# Substitution by substitution: a minibinder for a bacterial glutaredoxin

The target is a bacterial glutaredoxin, a member of a family of small proteins that work with glutathione. The binding site spans loops and helices, mixing aromatic side chains with basic and acidic patches.

Target sequence: MQDEVRSRIDELIKNNRVMVFMKGNKVFPSCGFSAQVVQILKHHGAEFETFNVLSDPDVRAGIKEYSDWPTIPQVYVDGEFVGGCDIVTDMHNSGELQKVLVVES

Starting binder, 82 residues with two helices: SNHRWPDTAEARELARQVDALQARITPLEEAMMKVFRGLRKKGLDKKVRKSLVDALNILDGKMDALNEPKEAILRILMEMSQ

In silico complex, binder last:
């Protein structure tokens, strides 16, 4: 992964407490897995930012190396990789996701 | 899914095309979910992990090829709703 791509990913994750790399955007997810993650986060009332990896092949490849996870979507909270669609769904159903999303400001 | 498209012959045909694409996408999503479960097993052998990642890359490519035209049609339907 090029240093510029890594820096771009680092900035997105650093500058947005909840950061989602997905296919499409919040309004128009481009796949069912990305749509499901967005729906779950909206259900929790979370503020989150999204990056459409379909618009940037270098970030799409880079984020898989960054997390060592092979698929999109990918959710980051407080700089830490939480998971993709399956893990986020399981955490939502178990109540664990709410604990990760809680913010002390 | 909660979008209300215009009730015209053109919009109904585009919505049918979206449904037909989704019918081809859904089995791929189900296959990917099975592979995700396999990848989450602890102590996973490196060769097995690689095979699962290779399968995900193939499935992801197939899904992109179907989701791309589906997204294009949905954008047309969105513009028709404005």
């Amino acid at each position: 992964m090029q240093d510029e791509v890594r820096s771009r990913i680092d900035e997105l994750i650093k500058n947005n407490r909840v950061m989602v790399f997905m296919k499409g955007n919040k309004v128009f997810p481009s796949c069912g897995f990305s749509a499901q993650v967005v729906q779950i986060l909206k259900h929790h009332g979370a503020e989150f930012e999204t990056f459409n990896v379909l618009s940037d092949p270098d970030v799409r490849a880079g984020i898989k190396e960054y997390s060592d996870w092979p698929t999109i979507p990918q959710v980051y909270v407080d700089g830490e990789f939480v998971g993709g669609c399956d893990i986020v769904t399981d955490m939502h159903n178990s109540g664990e996701l709410q604990k990760v999303l809680v913010v002390e400001s | 899914s909660n979008h209300r498209w215009p009730d015209t012959a053109e919009a109904r045909e585009l919505a049918r095309q979206v449904d037909a694409l989704q019918a081809r996408i859904t089995p791929l999503e189900e296959a990917m979910m099975k592979v995700f479960r396999g990848l989450r097993k602890k102590g996973l052998d490196k060769k097995v992990r690689k095979s699962l990642v290779d399968a995900l890359n193939i499935l992801d490519g197939k899904m992109d090829a179907l989701n791309e035209p589906k997204e294009a049609i949905l954008r047309i339907l969105m513009e028709m709703s404005q």

All structures and binding effects here are computed, and none has been tested experimentally. Each round starts from the best design so far, and its substitutions carry forward only if they improve on it. Substitutions always refer to the binder.

## Round 1: I58E/E71N

True or false: relative to the starting design, I58E/E71N would favor binding.

Prediction: True, by a large margin. On binder helix 2, Glu71 hydrogen bonds to target Ser30, whereas Asn71 bonds to that residue's backbone and rests against target Phe28 and Ser30. The shorter, neutral amide may fit this loop better. Binder position 58 has no stable target contact before or after, though its contribution cannot be separated here. Both substitutions carry forward.

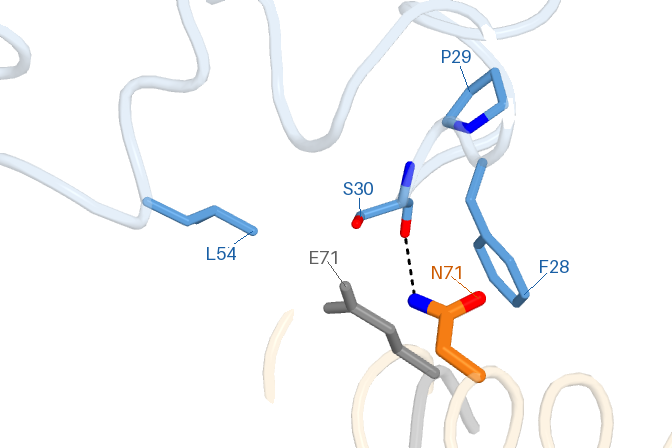
E71N, with the old side chain gray, the new one orange, and target Phe28, Pro29, Ser30 and Leu54 blue. Each close-up shows one of several predicted models, with close polar atoms joined by dashes; the text goes by what most predictions agree on, which may be fewer bonds.

## Round 2: F36K/D60W

Is F36K/D60W likely to hurt the interaction?

Prediction: Yes, severely. Binder Phe36, on helix 1, lies against target Phe33, Thr71 and Asp86, while binder Asp60, on helix 2, forms salt bridges with target Lys23 and Arg60. The variant cannot be placed reliably, so its contacts are unknown. Putting a charge in a hydrophobic contact and removing a paired acid could each be costly.

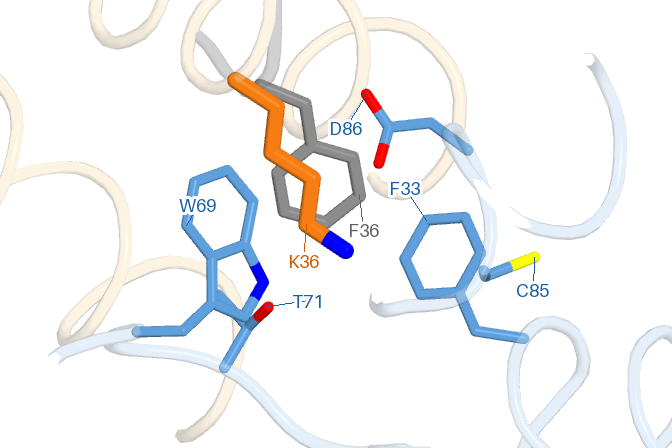
F36K laid onto the earlier design's pose, beside target Phe33, Trp69, Thr71 and Asp86.

## Round 3: D60E

True or false: D60E strengthens binding.

Prediction: False; binding is essentially unchanged. Binder Glu60 keeps the salt bridges to target Lys23 and Arg60 and also reaches target Lys64. Either acid seems to suit this basic patch.

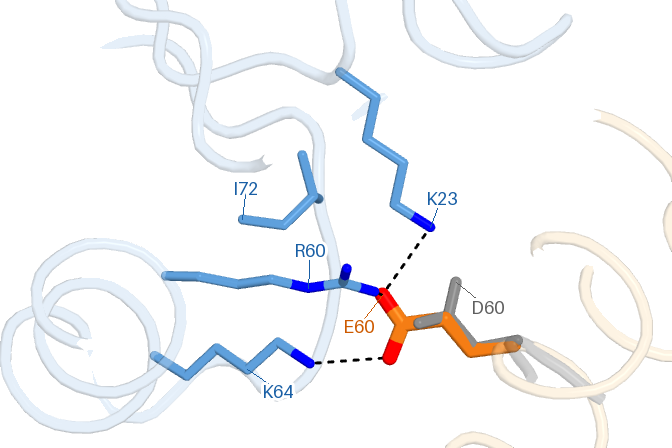
D60E with target Lys23, Arg60, Lys64 and Ile72.

## Round 4: E13F/D60E

Should the E13F/D60E variant bind worse than the best design so far?

Prediction: No, about the same. Binder Glu60 again adds target Lys64 to its partners. Position 13, on binder helix 1, makes no lasting target contact as glutamate or phenylalanine.

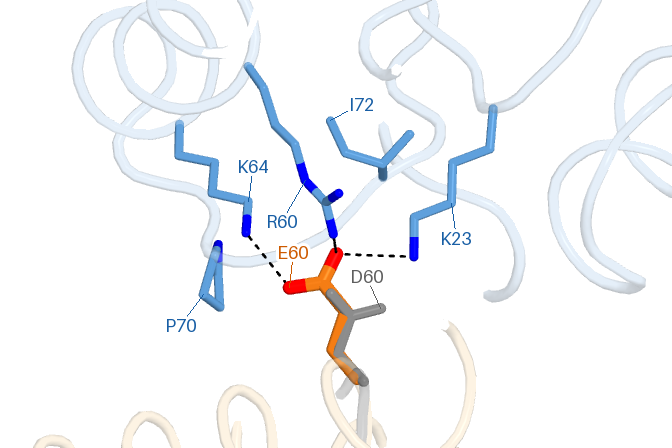
D60E among target Lys23, Arg60, Lys64, Pro70 and Ile72.

## Round 5: N67Q

Would the N67Q variant bind less well than the best design so far?

Prediction: Yes, less well. Both amides touch target Cys31 from binder helix 2, but binder Arg75 loses its contact with target Phe28. The longer glutamine may disturb the fit along this loop, although the contacts do not settle the cause.

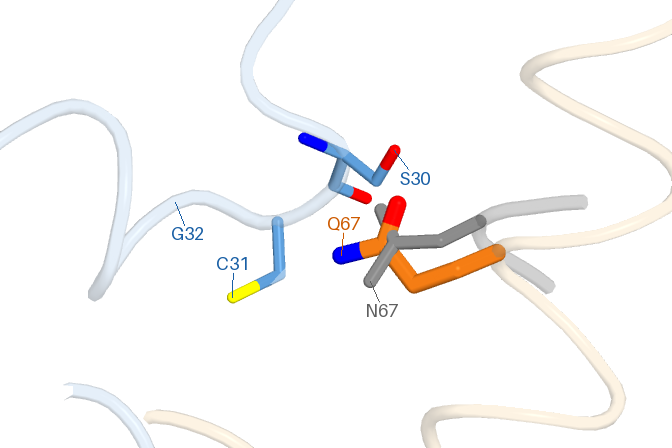
N67Q beside target Ser30, Cys31 and Gly32.

## Round 6: L56A

Plainly, does L56A help or harm binding?

Prediction: It helps. Leu56, on binder helix 2, presses against target Pro70 and Thr71, while alanine only grazes Thr71. Less contact does not by itself explain a gain, but leucine may crowd this target loop. L56A carries forward.

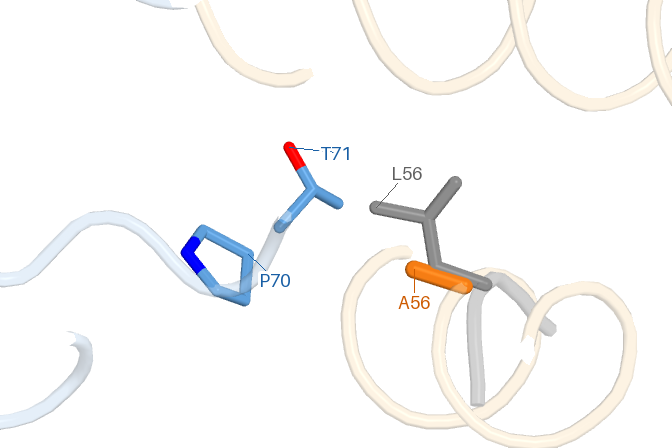
L56A opposite target Pro70 and Thr71.

## Round 7: D64N/N71E

True or false: relative to the best design so far, D64N/N71E would favor binding.

Prediction: False; it would strongly disfavor it. On binder helix 2, Asp64 forms salt bridges with target Lys23 and Arg60, while neutral Asn64 manages only a hydrogen bond to Lys23. Binder Glu71 still bonds to target Ser30, but gives up asparagine's backbone bond and close fit. Either change could contribute.

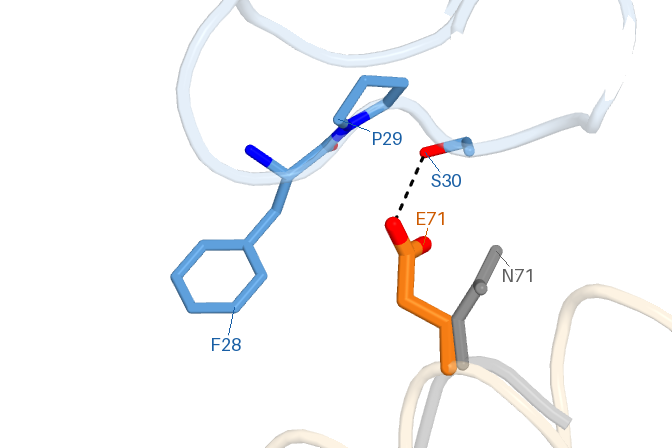
N71E with target Phe28, Pro29 and Ser30.

## Round 8: D7N

Is D7N likely to hurt the interaction?

Prediction: No, it probably stays the same. Position 7 sits in a binder loop, where neither residue engages the target consistently. Unlike binder Asp64, this acid has no partner across the interface to lose.

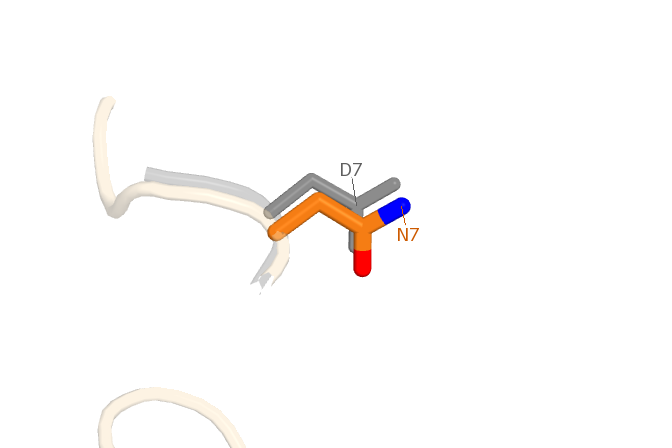
D7N, with no target residue close enough to draw.

## Round 9: R40K

True or false: R40K strengthens binding.

Prediction: False; binding hardly changes. Arg40, on binder helix 1, forms salt bridges with target Asp86 and Asp90 and lies along target Trp69, Asp86 and Ile87. Lysine keeps only the bridges, while binder Leu74 gains contact with target Phe28. Positive charge may be the main need at position 40.

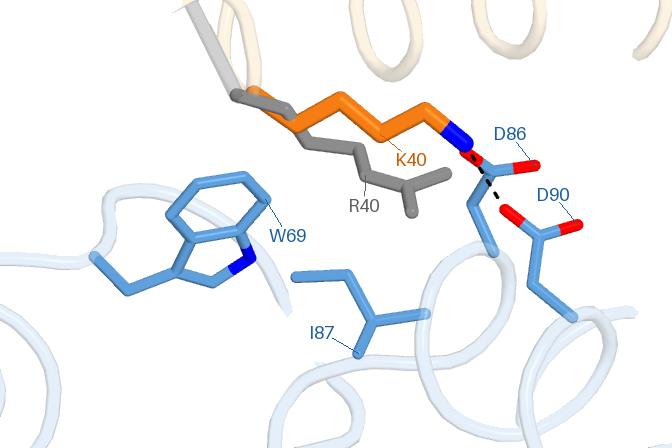
R40K with target Trp69, Asp86, Ile87 and Asp90.

## Round 10: R75M

Should the R75M variant bind worse than the best design so far?

Prediction: No, about the same. In the current design, Arg75 on binder helix 2 has no persistent target contact. Methionine reaches target Phe28, but this hydrophobic contact brings no evident benefit.

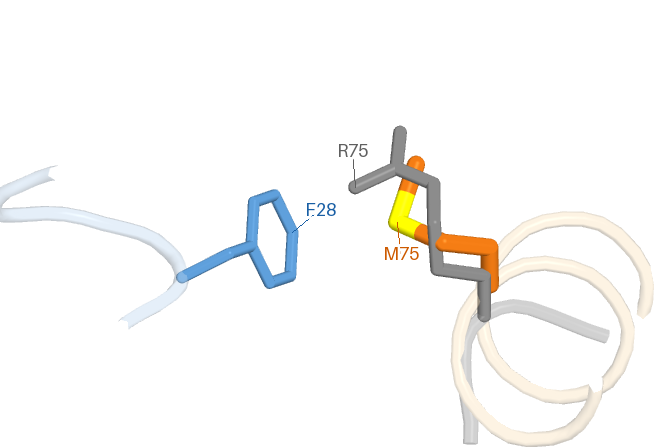
R75M near target Phe28.

## Round 11: F36L

Would the F36L variant bind less well?

Prediction: No, about as well. Binder Leu36 keeps target Thr71 and Asp86 as neighbors and trades target Phe33 for Trp69. Elsewhere, binder Met32 and Asp60 reach target Thr71 and Lys64, respectively, and binder Arg40 sits less snugly against Asp86. A hydrophobic side chain appears sufficient at position 36, even without a ring.

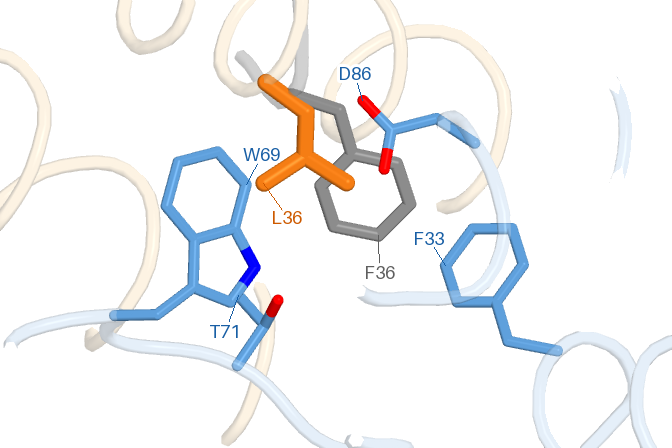
F36L among target Phe33, Trp69, Thr71 and Asp86.

## Round 12: R75A

Does R75A help or harm binding?

Prediction: Neither, really. Binder position 75 holds no steady contact as arginine or alanine. Together with the methionine result, this suggests a tolerant position.

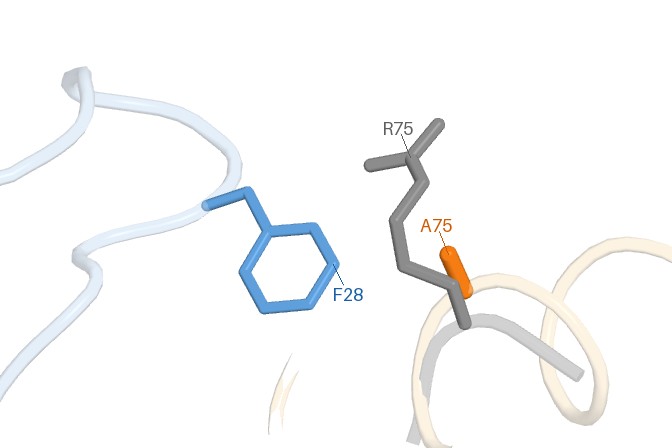
R75A near target Phe28.

## Round 13: R40W/N71I

True or false: relative to the best design so far, R40W/N71I would favor binding.

Prediction: False; it would disfavor binding. Binder Trp40 still touches target Trp69 and Ile87 but cannot form the salt bridges to target Asp86 and Asp90. Binder Ile71 meets target Phe28 and Ser30 without the backbone hydrogen bond. The lost polar contacts plausibly outweigh a new bridge from binder Asp60 to target Lys64, though each substitution's share is unknown.

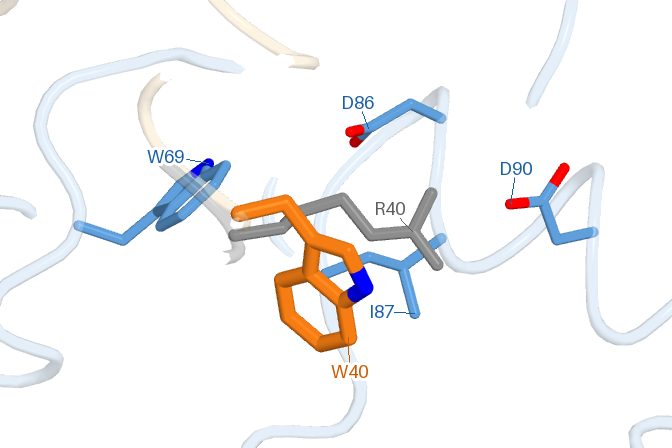
R40W with target Trp69, Asp86, Ile87 and Asp90.

## Round 14: R37D

Is R37D likely to hurt the interaction?

Prediction: No, it probably stays the same. Arg37, on binder helix 1, only brushes target Asp86, and aspartate makes no stable contact. Binder Met32, Arg40 and Asp60 shift their contacts as in round 11. The charge reversal is probably tolerated because the position is peripheral.

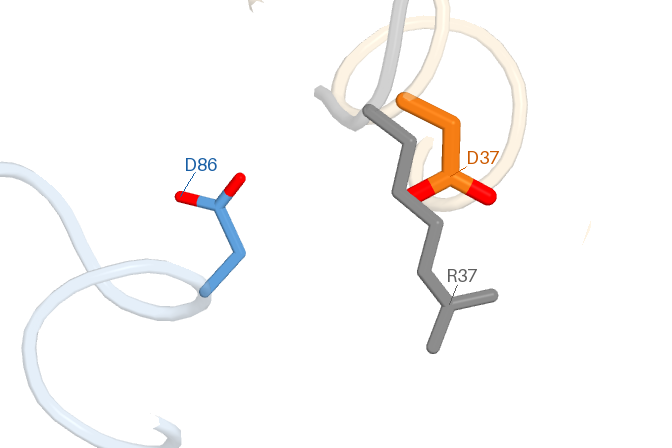
R37D near target Asp86.

## Round 15: N57V/L74I

True or false: N57V/L74I strengthens binding.

Prediction: False; binding is essentially unchanged. On binder helix 2, Val57 drops asparagine's faint contacts with target Lys64 and Pro70, while Ile74 gains a contact with target Phe28 that leucine lacks. Binder Asn71 fits less closely against target Ser30. These changes may be minor or may cancel.

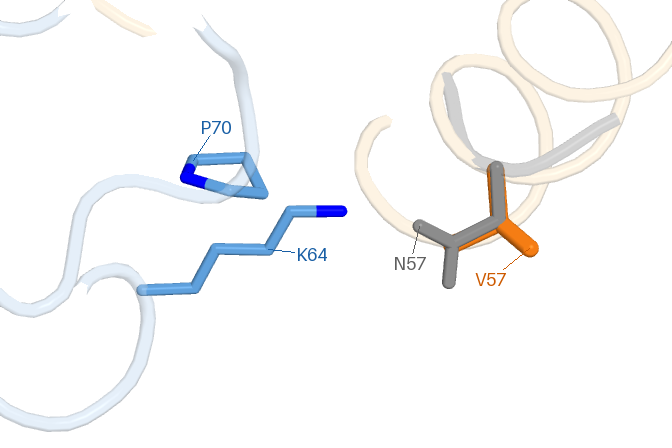
N57V near target Lys64 and Pro70.

## Round 16: A56N

Should the A56N variant bind worse than the best design so far?

Prediction: No, about the same. Where alanine skims target Thr71, binder Asn56 hydrogen bonds to the backbone of target Pro70. Binder Asn71 again loses some contact with target Ser30. Since asparagine is accepted, leucine's drawback at position 56 may involve shape or hydrophobicity as well as size.

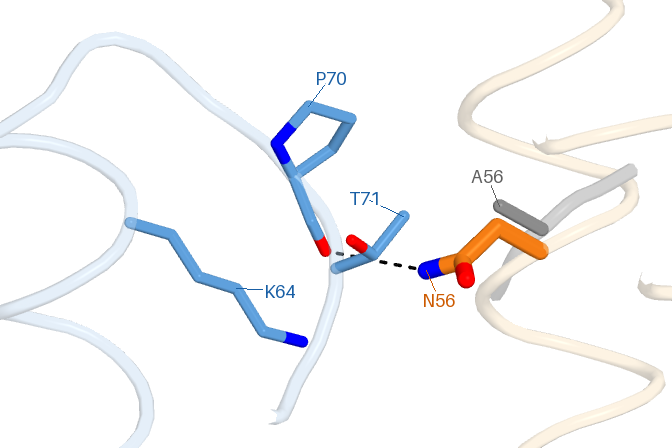
A56N with target Lys64, Pro70 and Thr71.

## Round 17: N71Y

Would the N71Y variant bind less well?

Prediction: No, about as well. Binder Tyr71 loses the backbone bond to target Ser30 but spreads across target Phe28, Pro29, Ser30 and Cys31. Binder Met32 also reaches target Thr71. Broad ring contact may compensate for the hydrogen bond.

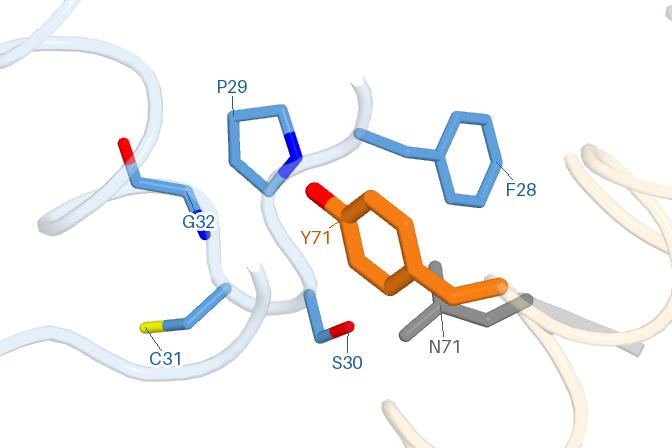
N71Y beside target Phe28, Pro29, Ser30, Cys31 and Gly32.

## Round 18: L74P

Does L74P help or harm binding?

Prediction: It harms it. Neither residue at binder position 74 touches the target consistently, but binder Met78, a turn further along helix 2, loses contact with target Phe28. Proline lacks the backbone NH that helical hydrogen bonding needs, so it probably distorts this stretch.

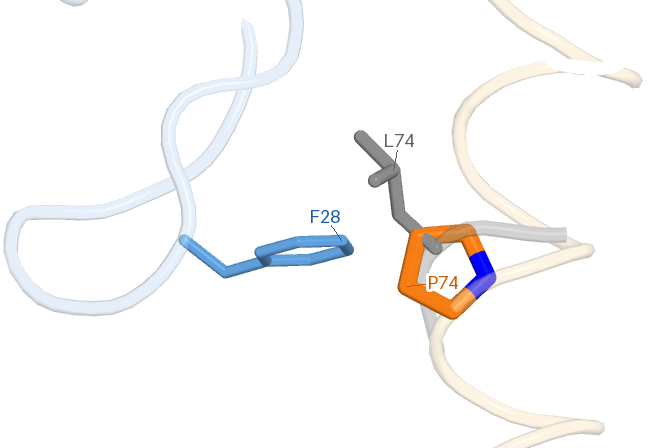
L74P near target Phe28.

## Round 19: R49T/N71L

True or false: relative to the best design so far, R49T/N71L would favor binding.

Prediction: False; it would disfavor binding. Arg49, on binder helix 2, holds target Asp68 through a salt bridge and a backbone hydrogen bond, and threonine makes neither. Binder Leu71 touches target Phe28 and Ser30 but loses the bond to the Ser30 backbone. A new contact between binder Asn67 and target Ser30 apparently cannot compensate. Either substitution could be responsible.

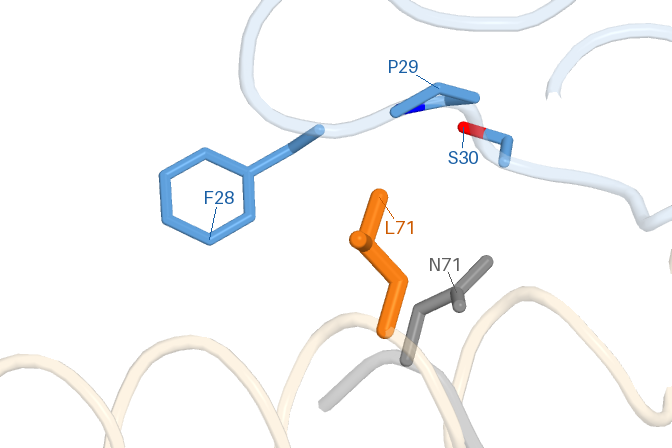
N71L with target Phe28, Pro29 and Ser30.

## The overall design

The best design carries L56A/I58E/E71N. It is predicted to bind far better than the start, and its interface is modeled with confidence.

Final sequence: SNHRWPDTAEARELARQVDALQARITPLEEAMMKVFRGLRKKGLDKKVRKSLVDAANELDGKMDALNEPKNAILRILMEMSQ

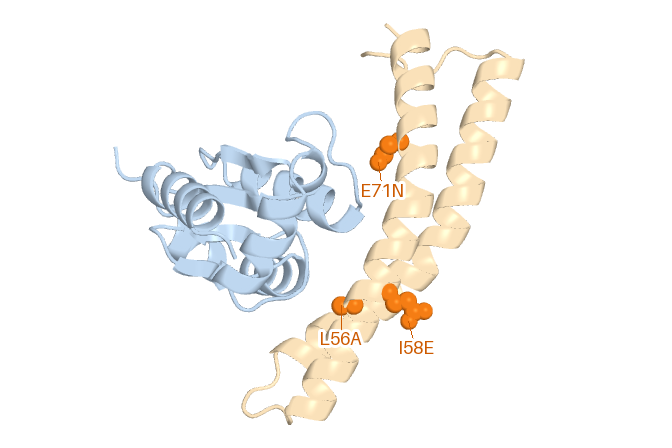
The final complex, with the target pale blue, the binder pale orange and the L56A/I58E/E71N side chains as orange spheres.

## What this target wants from a binder

The predictions favor matched charges. Acids at binder positions 60 and 64 face target Lys23 and Arg60, with aspartate or glutamate accepted at 60. Arginine or lysine at binder position 40 pairs with target Asp86 and Asp90, and binder Arg49 holds target Asp68. Variants that remove these charges fare worse, although each also carries a second substitution.

The modeled hydrophobic center gathers binder Met32, Met33, Phe36 and Met63 around target Phe33, and leucine serves about as well at 36. Opposite target Pro70 and Thr71, binder position 56 favors alanine or asparagine over leucine. Along the target loop from Phe28 to Cys31, the predictions favor binder Asn67 and, at binder position 71, either asparagine for its backbone bond or tyrosine for its broad contact.

They argue against glutamine at binder position 67, proline at 74 and, from paired substitutions only, lysine at 36 and glutamate at 71. Extra contacts alone, such as binder Met75 against target Phe28, need not improve predicted binding.